Fitting a minibinder to a GNAT acetyltransferase

A tyrosine sits beside a proline on a helix in the middle of this binding site, with a strand and a glycine-rich loop nearby. It belongs to our target, a GNAT family N-acetyltransferase from Glutamicibacter.

Target sequence: MSEIKPVFLPERQRFALDDEGKIIGAAHFRDFDGAAGTERIFFHTTVDEEYGGQGLAGIMVKFALENTIASGAKIVPVCPYVKSYVAKHTEYDQHLVQPTKAHLEILPRG

Starting minibinder, 76 residues: SKEERERKELYLRWAWESVRILIQDGYSIEMIEKLIAEYVQMFESEDELIDYLSKYGNEKIKQLFIDVFREVKAAQ

This is the structural model for those sequences.
């Protein structure tokens, strides 16, 4: 039986979904040095298409946001998935920072 | 500019992938449309948006982006 688990891959700047050694999804981030500490920008969320419809992105994002809060960082929701997640889960409201041009400028290009 | 085009392509790709996941997971169309509205504002015209969407194959999702763009522009 396959057990899919969220994992933290800080060296690759992402949280991921691990299906017995196979990475089948990711929540990509970049850390921004804000005036009041680290602000973690979640800008891209993926789940392999054959794994879709199982709520796996939500499991991964929950893990990612809780890990981020535990590290003392704030959450900057850029990708539409994370935006929708925090809109539905208002327990994260005090940890949110609105995206700015400065945040967007450090994200990967082309 | 080339840099501006590459940035819009990246942002659209990020929005596209999130929308695909949200649809697969059964999220309401109203929430998905609100999220799309934030991304399509970077396009100056419907023709520009259609050009960027030309590399994508899911016609249902393409039309959703176009429909939201039209709604956003009609409200201005």
């Amino acid at each position: 039986m396959s057990e899919i688990k969220p994992v933290f891959l800080p060296e690759r700047q992402r949280f991921a979904l691990d299906d017995e050694g196979k990475i089948i999804g990711a929540a990509h981030f970049r850390d921004f040095d804000g005036a009041a500490g680290t602000e973690r920008i979640f800008f891209h969320t993926t789940v392999d298409e054959e794994y879709g419809g199982q709520g796996l992105a939500g499991i991964m994002v929950k893990f990612a946001l809780e890990n981020t809060i535990a590290s003392g960082a704030k959450i900057v929701p850029v990708c539409p998935y994370v935006k929708s997640y925090v809109a539905k889960h208002t327990e994260y409201d005090q940890h949110l920072v609105q995206p700015t041009k400065a945040h967007l400028e450090i994200l990967p290009r082309g | 500019s080339k840099e501006e085009r590459e940035r819009k392509e990246l942002y659209l790709r990020w929005a596209w992938e999130s929308v695909r996941i949200l649809i697969q997971d059964g999220y309401s169309i109203e929430m998905i449309e609100k999220l799309i509205a934030e991304y399509v504002q970077m396009f100056e015209s419907e023709d520009e948006l259609i050009d960027y969407l030309s590399k994508y194959g899911n016609e249902k999702i393409k039309q959703l982006f176009i429909d939201v763009f039209r709604e956003v522009k009609a409200a201005q």

That tyrosine is the target's Y81. The binder's first helix lies across it and the target strand F43 to V47, while its second helix meets target P80, K83 and S84. All structures and outcomes here are computed, not measured. Each candidate makes changes to the baseline, the best binder so far.

What does R20Y/I21V/L35V do across the two helices?

Result: Predicted binding is much weaker. In the baseline, binder R20 hydrogen-bonds to the backbone of target V47, binder I21 nestles between the strand and target Y81, and binder L35 rests on target P80, K83 and S84. The candidate cannot be placed reliably, so there are no new contacts to explain the drop.

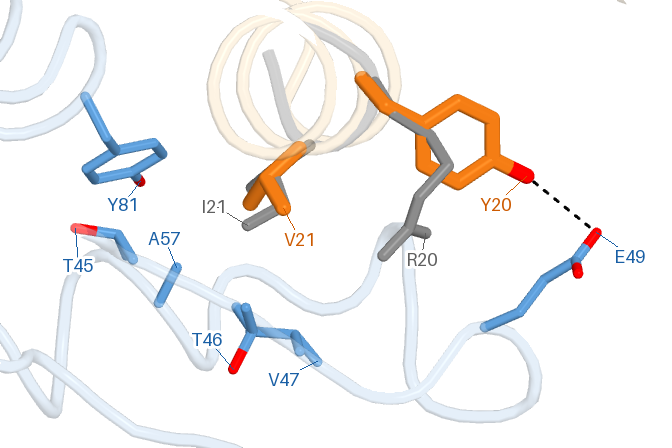
I21V and R20Y near target T45, T46, V47, E49 and Y81, with old side chains gray, new ones orange and target residues blue. Here and below, any dashes link polar atoms that lie close in one sampled model; some don't hold up in repeat predictions, and the text doesn't count them.

How does R13E/R20L/L35K fare?

Result: It is inferior by the score. Leucine at binder position 20 loses the hydrogen bond to target V47, and glutamate at 13 only grazes target H44. Lysine at 35 keeps just target P80 and may be repelled by the target's K83.

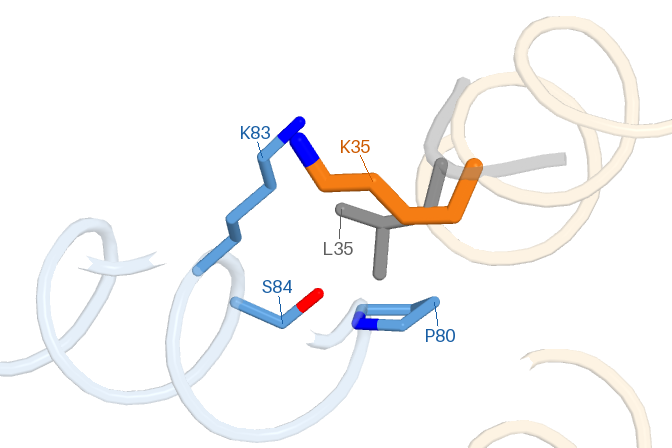
L35K beside target P80, K83 and S84.

What about L35D alone?

Result: Predicted binding is stronger, and this becomes the baseline. The aspartate still touches target P80 and now hydrogen-bonds to target S84. A shorter, negative side chain plausibly suits a spot near target K83. Meanwhile, binder D25 switches its hydrogen bond from the target's G53 backbone to Y81.

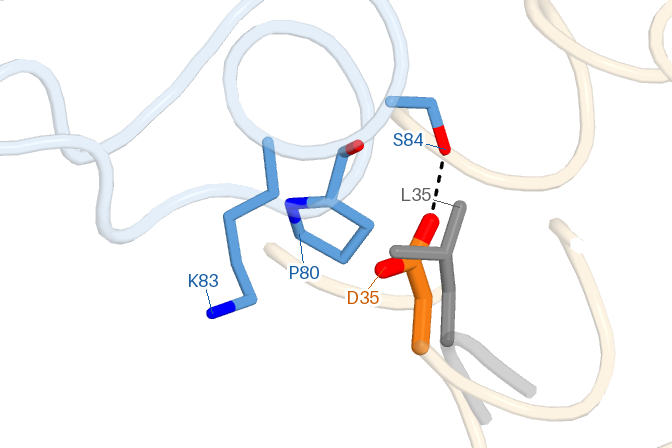
L35D beside target P80, K83 and S84.

Where does S18G/Y27F/D35A lead?

Result: The candidate is superior by the score, and all three changes carry forward. Glycine at binder position 18 gives up a hydrogen bond to the backbone of target Y81. Phenylalanine at 27, in the loop between the helices, keeps the contacts with target Y81, S84 and K88. Alanine at 35 loses the bond to target S84 but sits against target P80 and K83, and binder Y11 gains a backbone hydrogen bond with target L104. Smaller side chains may let the helices settle more snugly, though no change is isolated.

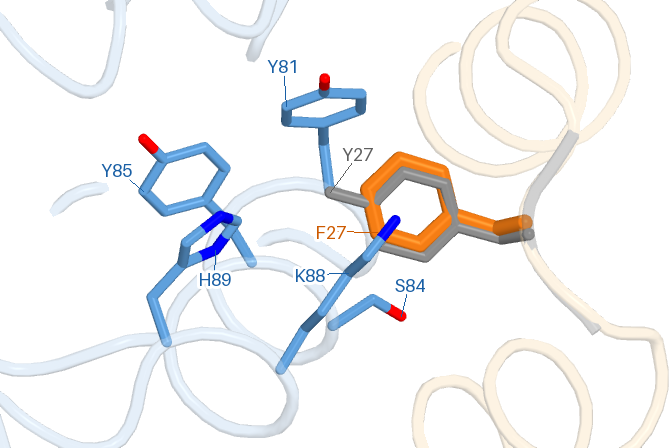
Y27F among target Y81, S84, Y85 and K88.

What happens with L10Y/I21T/M31A?

Result: Predicted binding weakens sharply. Binder I21 spans target T45, T46, V47 and Y81, whereas threonine reaches only Y81. Alanine at 31, in the second helix, exchanges packing against target S84, A87 and K88 for a backbone hydrogen bond to S84. The lost nonpolar contact probably outweighs the new bond from binder Y10 to the backbone of target R109.

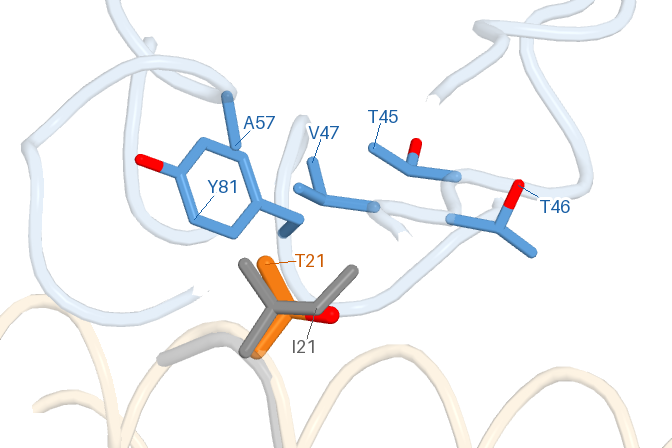
I21T with target T45, T46, V47 and Y81.

How does D25E/A35Y compare?

Result: By the score it is far inferior. The longer glutamate keeps its bond to target Y81 and adds one to the target's A57 backbone, while the tyrosine extends to target S84. However, binder M31 loses target A87 and K88, suggesting that a ring at 35 displaces the second helix.

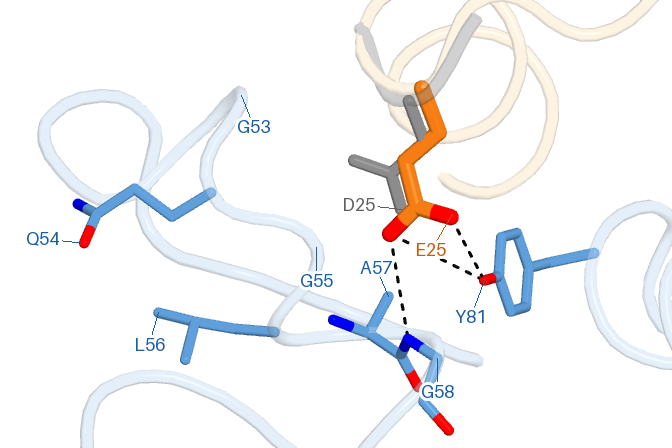
D25E near target G53 to G58 and Y81.

What comes of A15L/Y39F?

Result: Predicted binding is weaker. Leucine at 15, in the first helix, makes fuller contact with target P80. Phenylalanine at 39, in the second, still lies against target V78 and P80 but lacks the hydroxyl that bonds to the V78 backbone, a possible source of the loss.

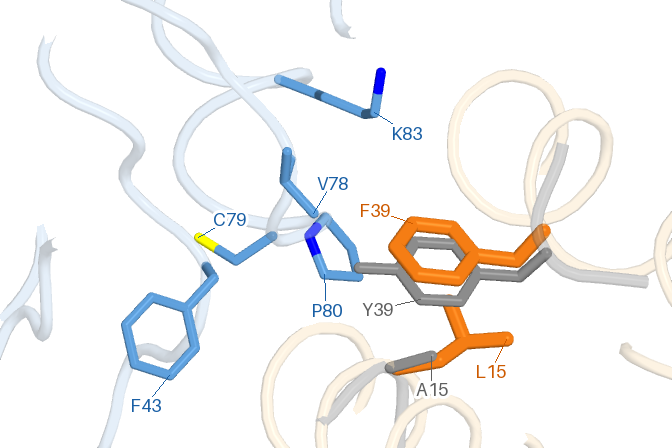
Y39F and A15L around target V78, P80 and K83.

What does W14N do by itself?

Result: It makes predicted binding much weaker. The first-helix tryptophan covers target F43, H44, L107 and P108. Asparagine hydrogen-bonds to the target's H44 and F43 backbone but reaches neither L107 nor P108. Those bonds apparently cannot replace a broad aromatic surface.

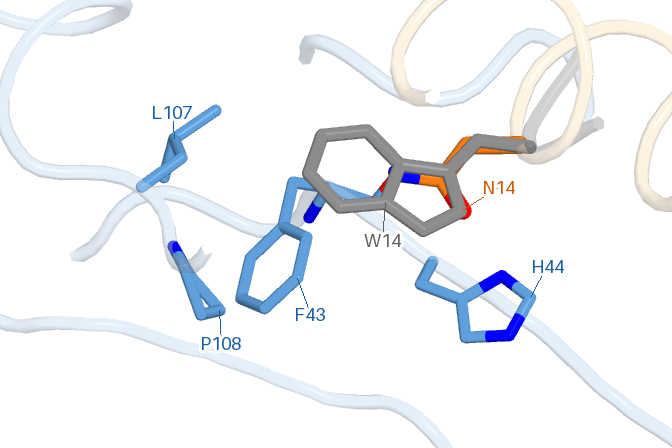
W14N with target F43, H44, L107 and P108.

How does I21L/Q24S/I32N turn out?

Result: This candidate is inferior by the score. Leucine at 21 touches the same target residues as isoleucine, serine at 24 gains a bond to the backbone of target G53, and asparagine at 32 loses only a faint contact with target S84. The contacts do not explain the decline.

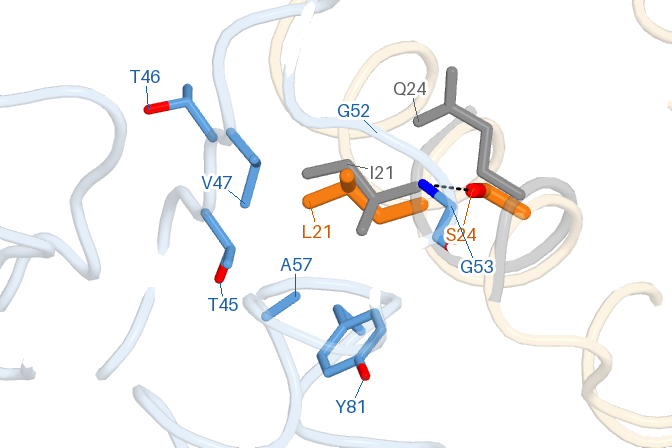
I21L and Q24S near target T45 to V47, G52, G53 and Y81.

What is the effect of M31Q?

Result: Predicted binding is essentially unchanged, so the baseline keeps methionine. Packing against target S84, A87 and K88 gives way to a hydrogen bond from the binder's backbone to S84. The methionine's contacts therefore seem dispensable.

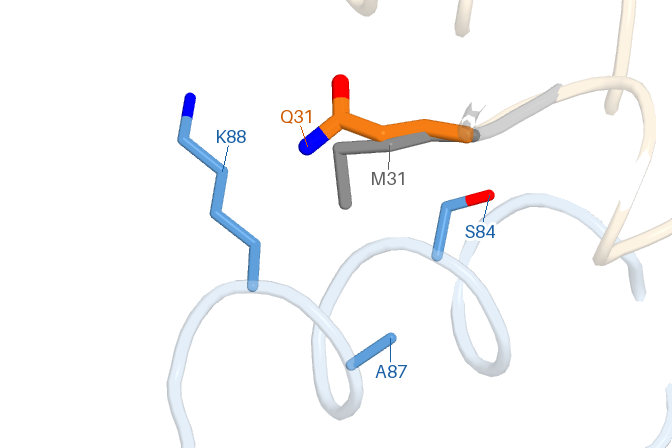
M31Q beside target S84, A87 and K88.

What about two phenylalanines, L10F/A35F?

Result: The pair is far inferior by the score. The ring at 10 keeps target R109 and adds G110, while the ring at 35 leaves target P80 for K83 and S84. Binder Y39 also loses its packing with target V78. As with tyrosine, bulk at 35 may disturb the second helix.

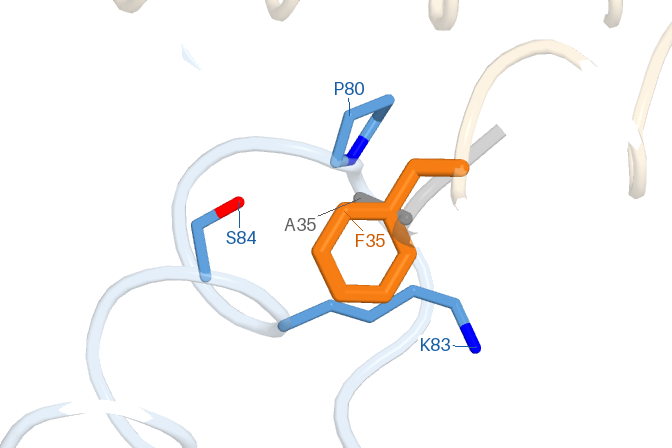
A35F beside target P80, K83 and S84.

How does R7W/W14S perform?

Result: Predicted binding is far weaker. The new tryptophan, earlier in the first helix, rests on target L104 and R109. Serine at 14 behaves like asparagine, bonding to target F43 and H44 while losing L107 and P108. A tryptophan at 7 does not appear to compensate.

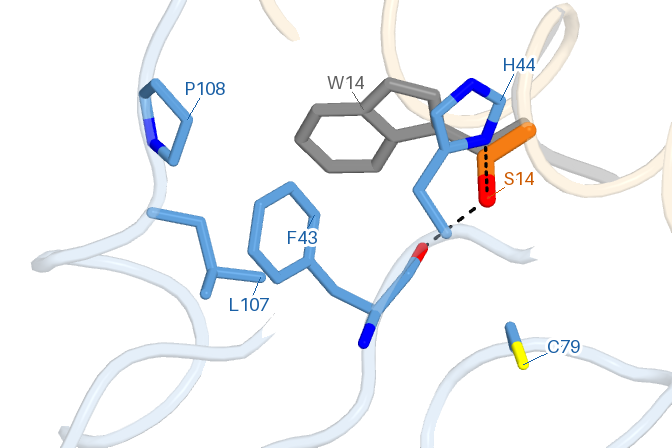
W14S with target F43, H44, L107 and P108.

What follows from F27Y/A35G?

Result: By the score, it is inferior to the baseline. The restored tyrosine touches target Y81, S84 and K88 just as phenylalanine does. Glycine bonds through its backbone to target S84 but loses alanine's contact with target P80 and K83, and it may also loosen the binder's helix.

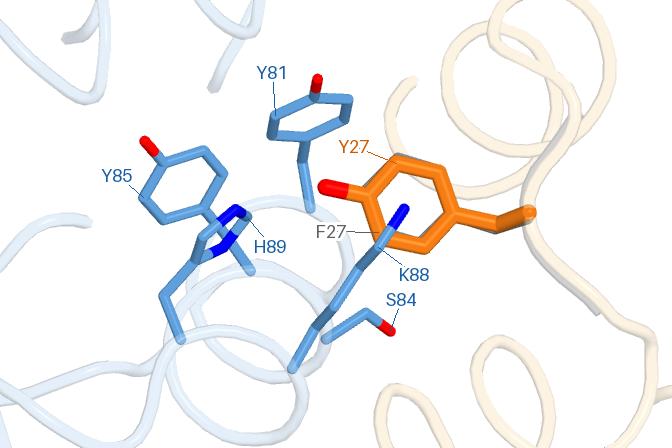
F27Y among target Y81, S84, Y85 and K88.

Where does A15F/L22K land?

Result: It is far inferior by the score. Binder L22, in the first helix, lies against target P80, Y81 and S84. Lysine hydrogen-bonds to the target's S84 and P80 backbone, but burying its charge is probably costly. The phenylalanine at 15 could also crowd target P80.

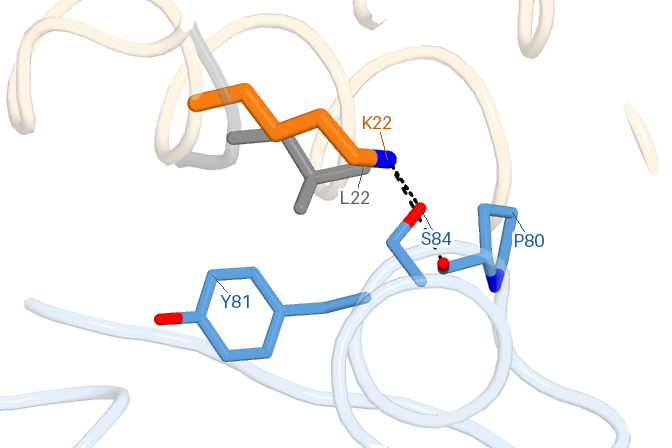
L22K with target P80, Y81 and S84.

How does L10Q/D67N fare?

Result: Predicted binding is stronger, and both changes join the baseline. Glutamine touches target R109 as leucine does, and position 67, in the binder's fourth helix, has no lasting target contact before or after. A polar residue may suit the arginine's surroundings, but the contacts leave the gain unexplained.

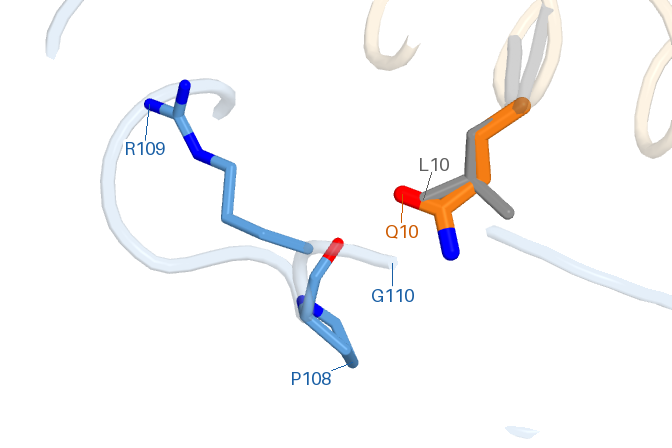
L10Q near target P108, R109 and G110.

What does E17R/I21Y/A35Q do?

Result: Predicted binding is much weaker, and no dependable bound arrangement emerges. In the baseline, binder E17 lies against target H44 and T46. Reversing its charge, forcing a ring into the space of binder I21 or lengthening the side chain at 35 could each contribute.

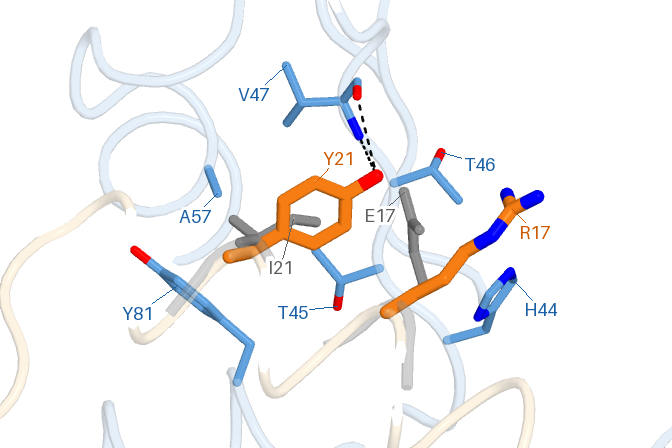
I21Y and E17R near target H44 to V47 and Y81.

The best design overall carries L10Q/S18G/Y27F/L35A/D67N, with a confidently modelled interface and much stronger predicted binding than the start.

Final sequence: SKEERERKEQYLRWAWEGVRILIQDGFSIEMIEKAIAEYVQMFESEDELIDYLSKYGNEKIKQLFINVFREVKAAQ

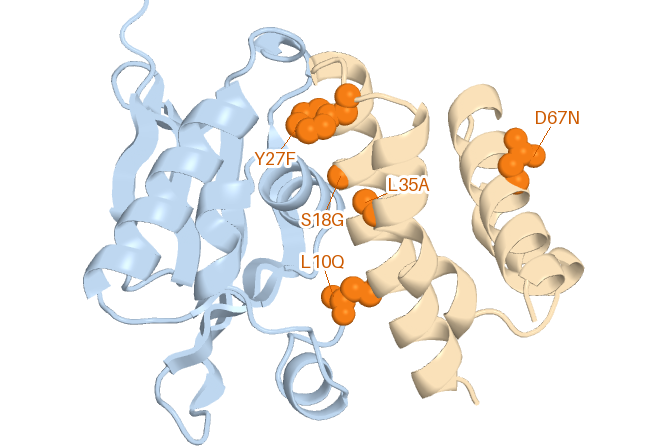
The final complex, with the target pale blue, the binder pale orange and side chains that differ from the start as orange spheres.

The predictions favor a nonpolar core on the binder's first helix: tryptophan at 14 over target F43, H44 and L107, isoleucine at 21 between the strand and target Y81, and leucine at 22 against target P80 and Y81. Of these, only the tryptophan is tested alone. Around the core, they favor phenylalanine at 27 and keeping binder R20, D25 and Y39, which hydrogen-bond to target V47, Y81 and V78 respectively. Glycine at 18 and glutamine at 10 are favored in combination with other changes, while position 31 accepts methionine or glutamine.

At binder position 35, the predictions favor a short side chain such as alanine or aspartate. They argue against small polar residues at 14 and, less certainly because the changes come in groups, against rings or glycine at 35, lysine at 22 and the replacements tried for isoleucine at 21.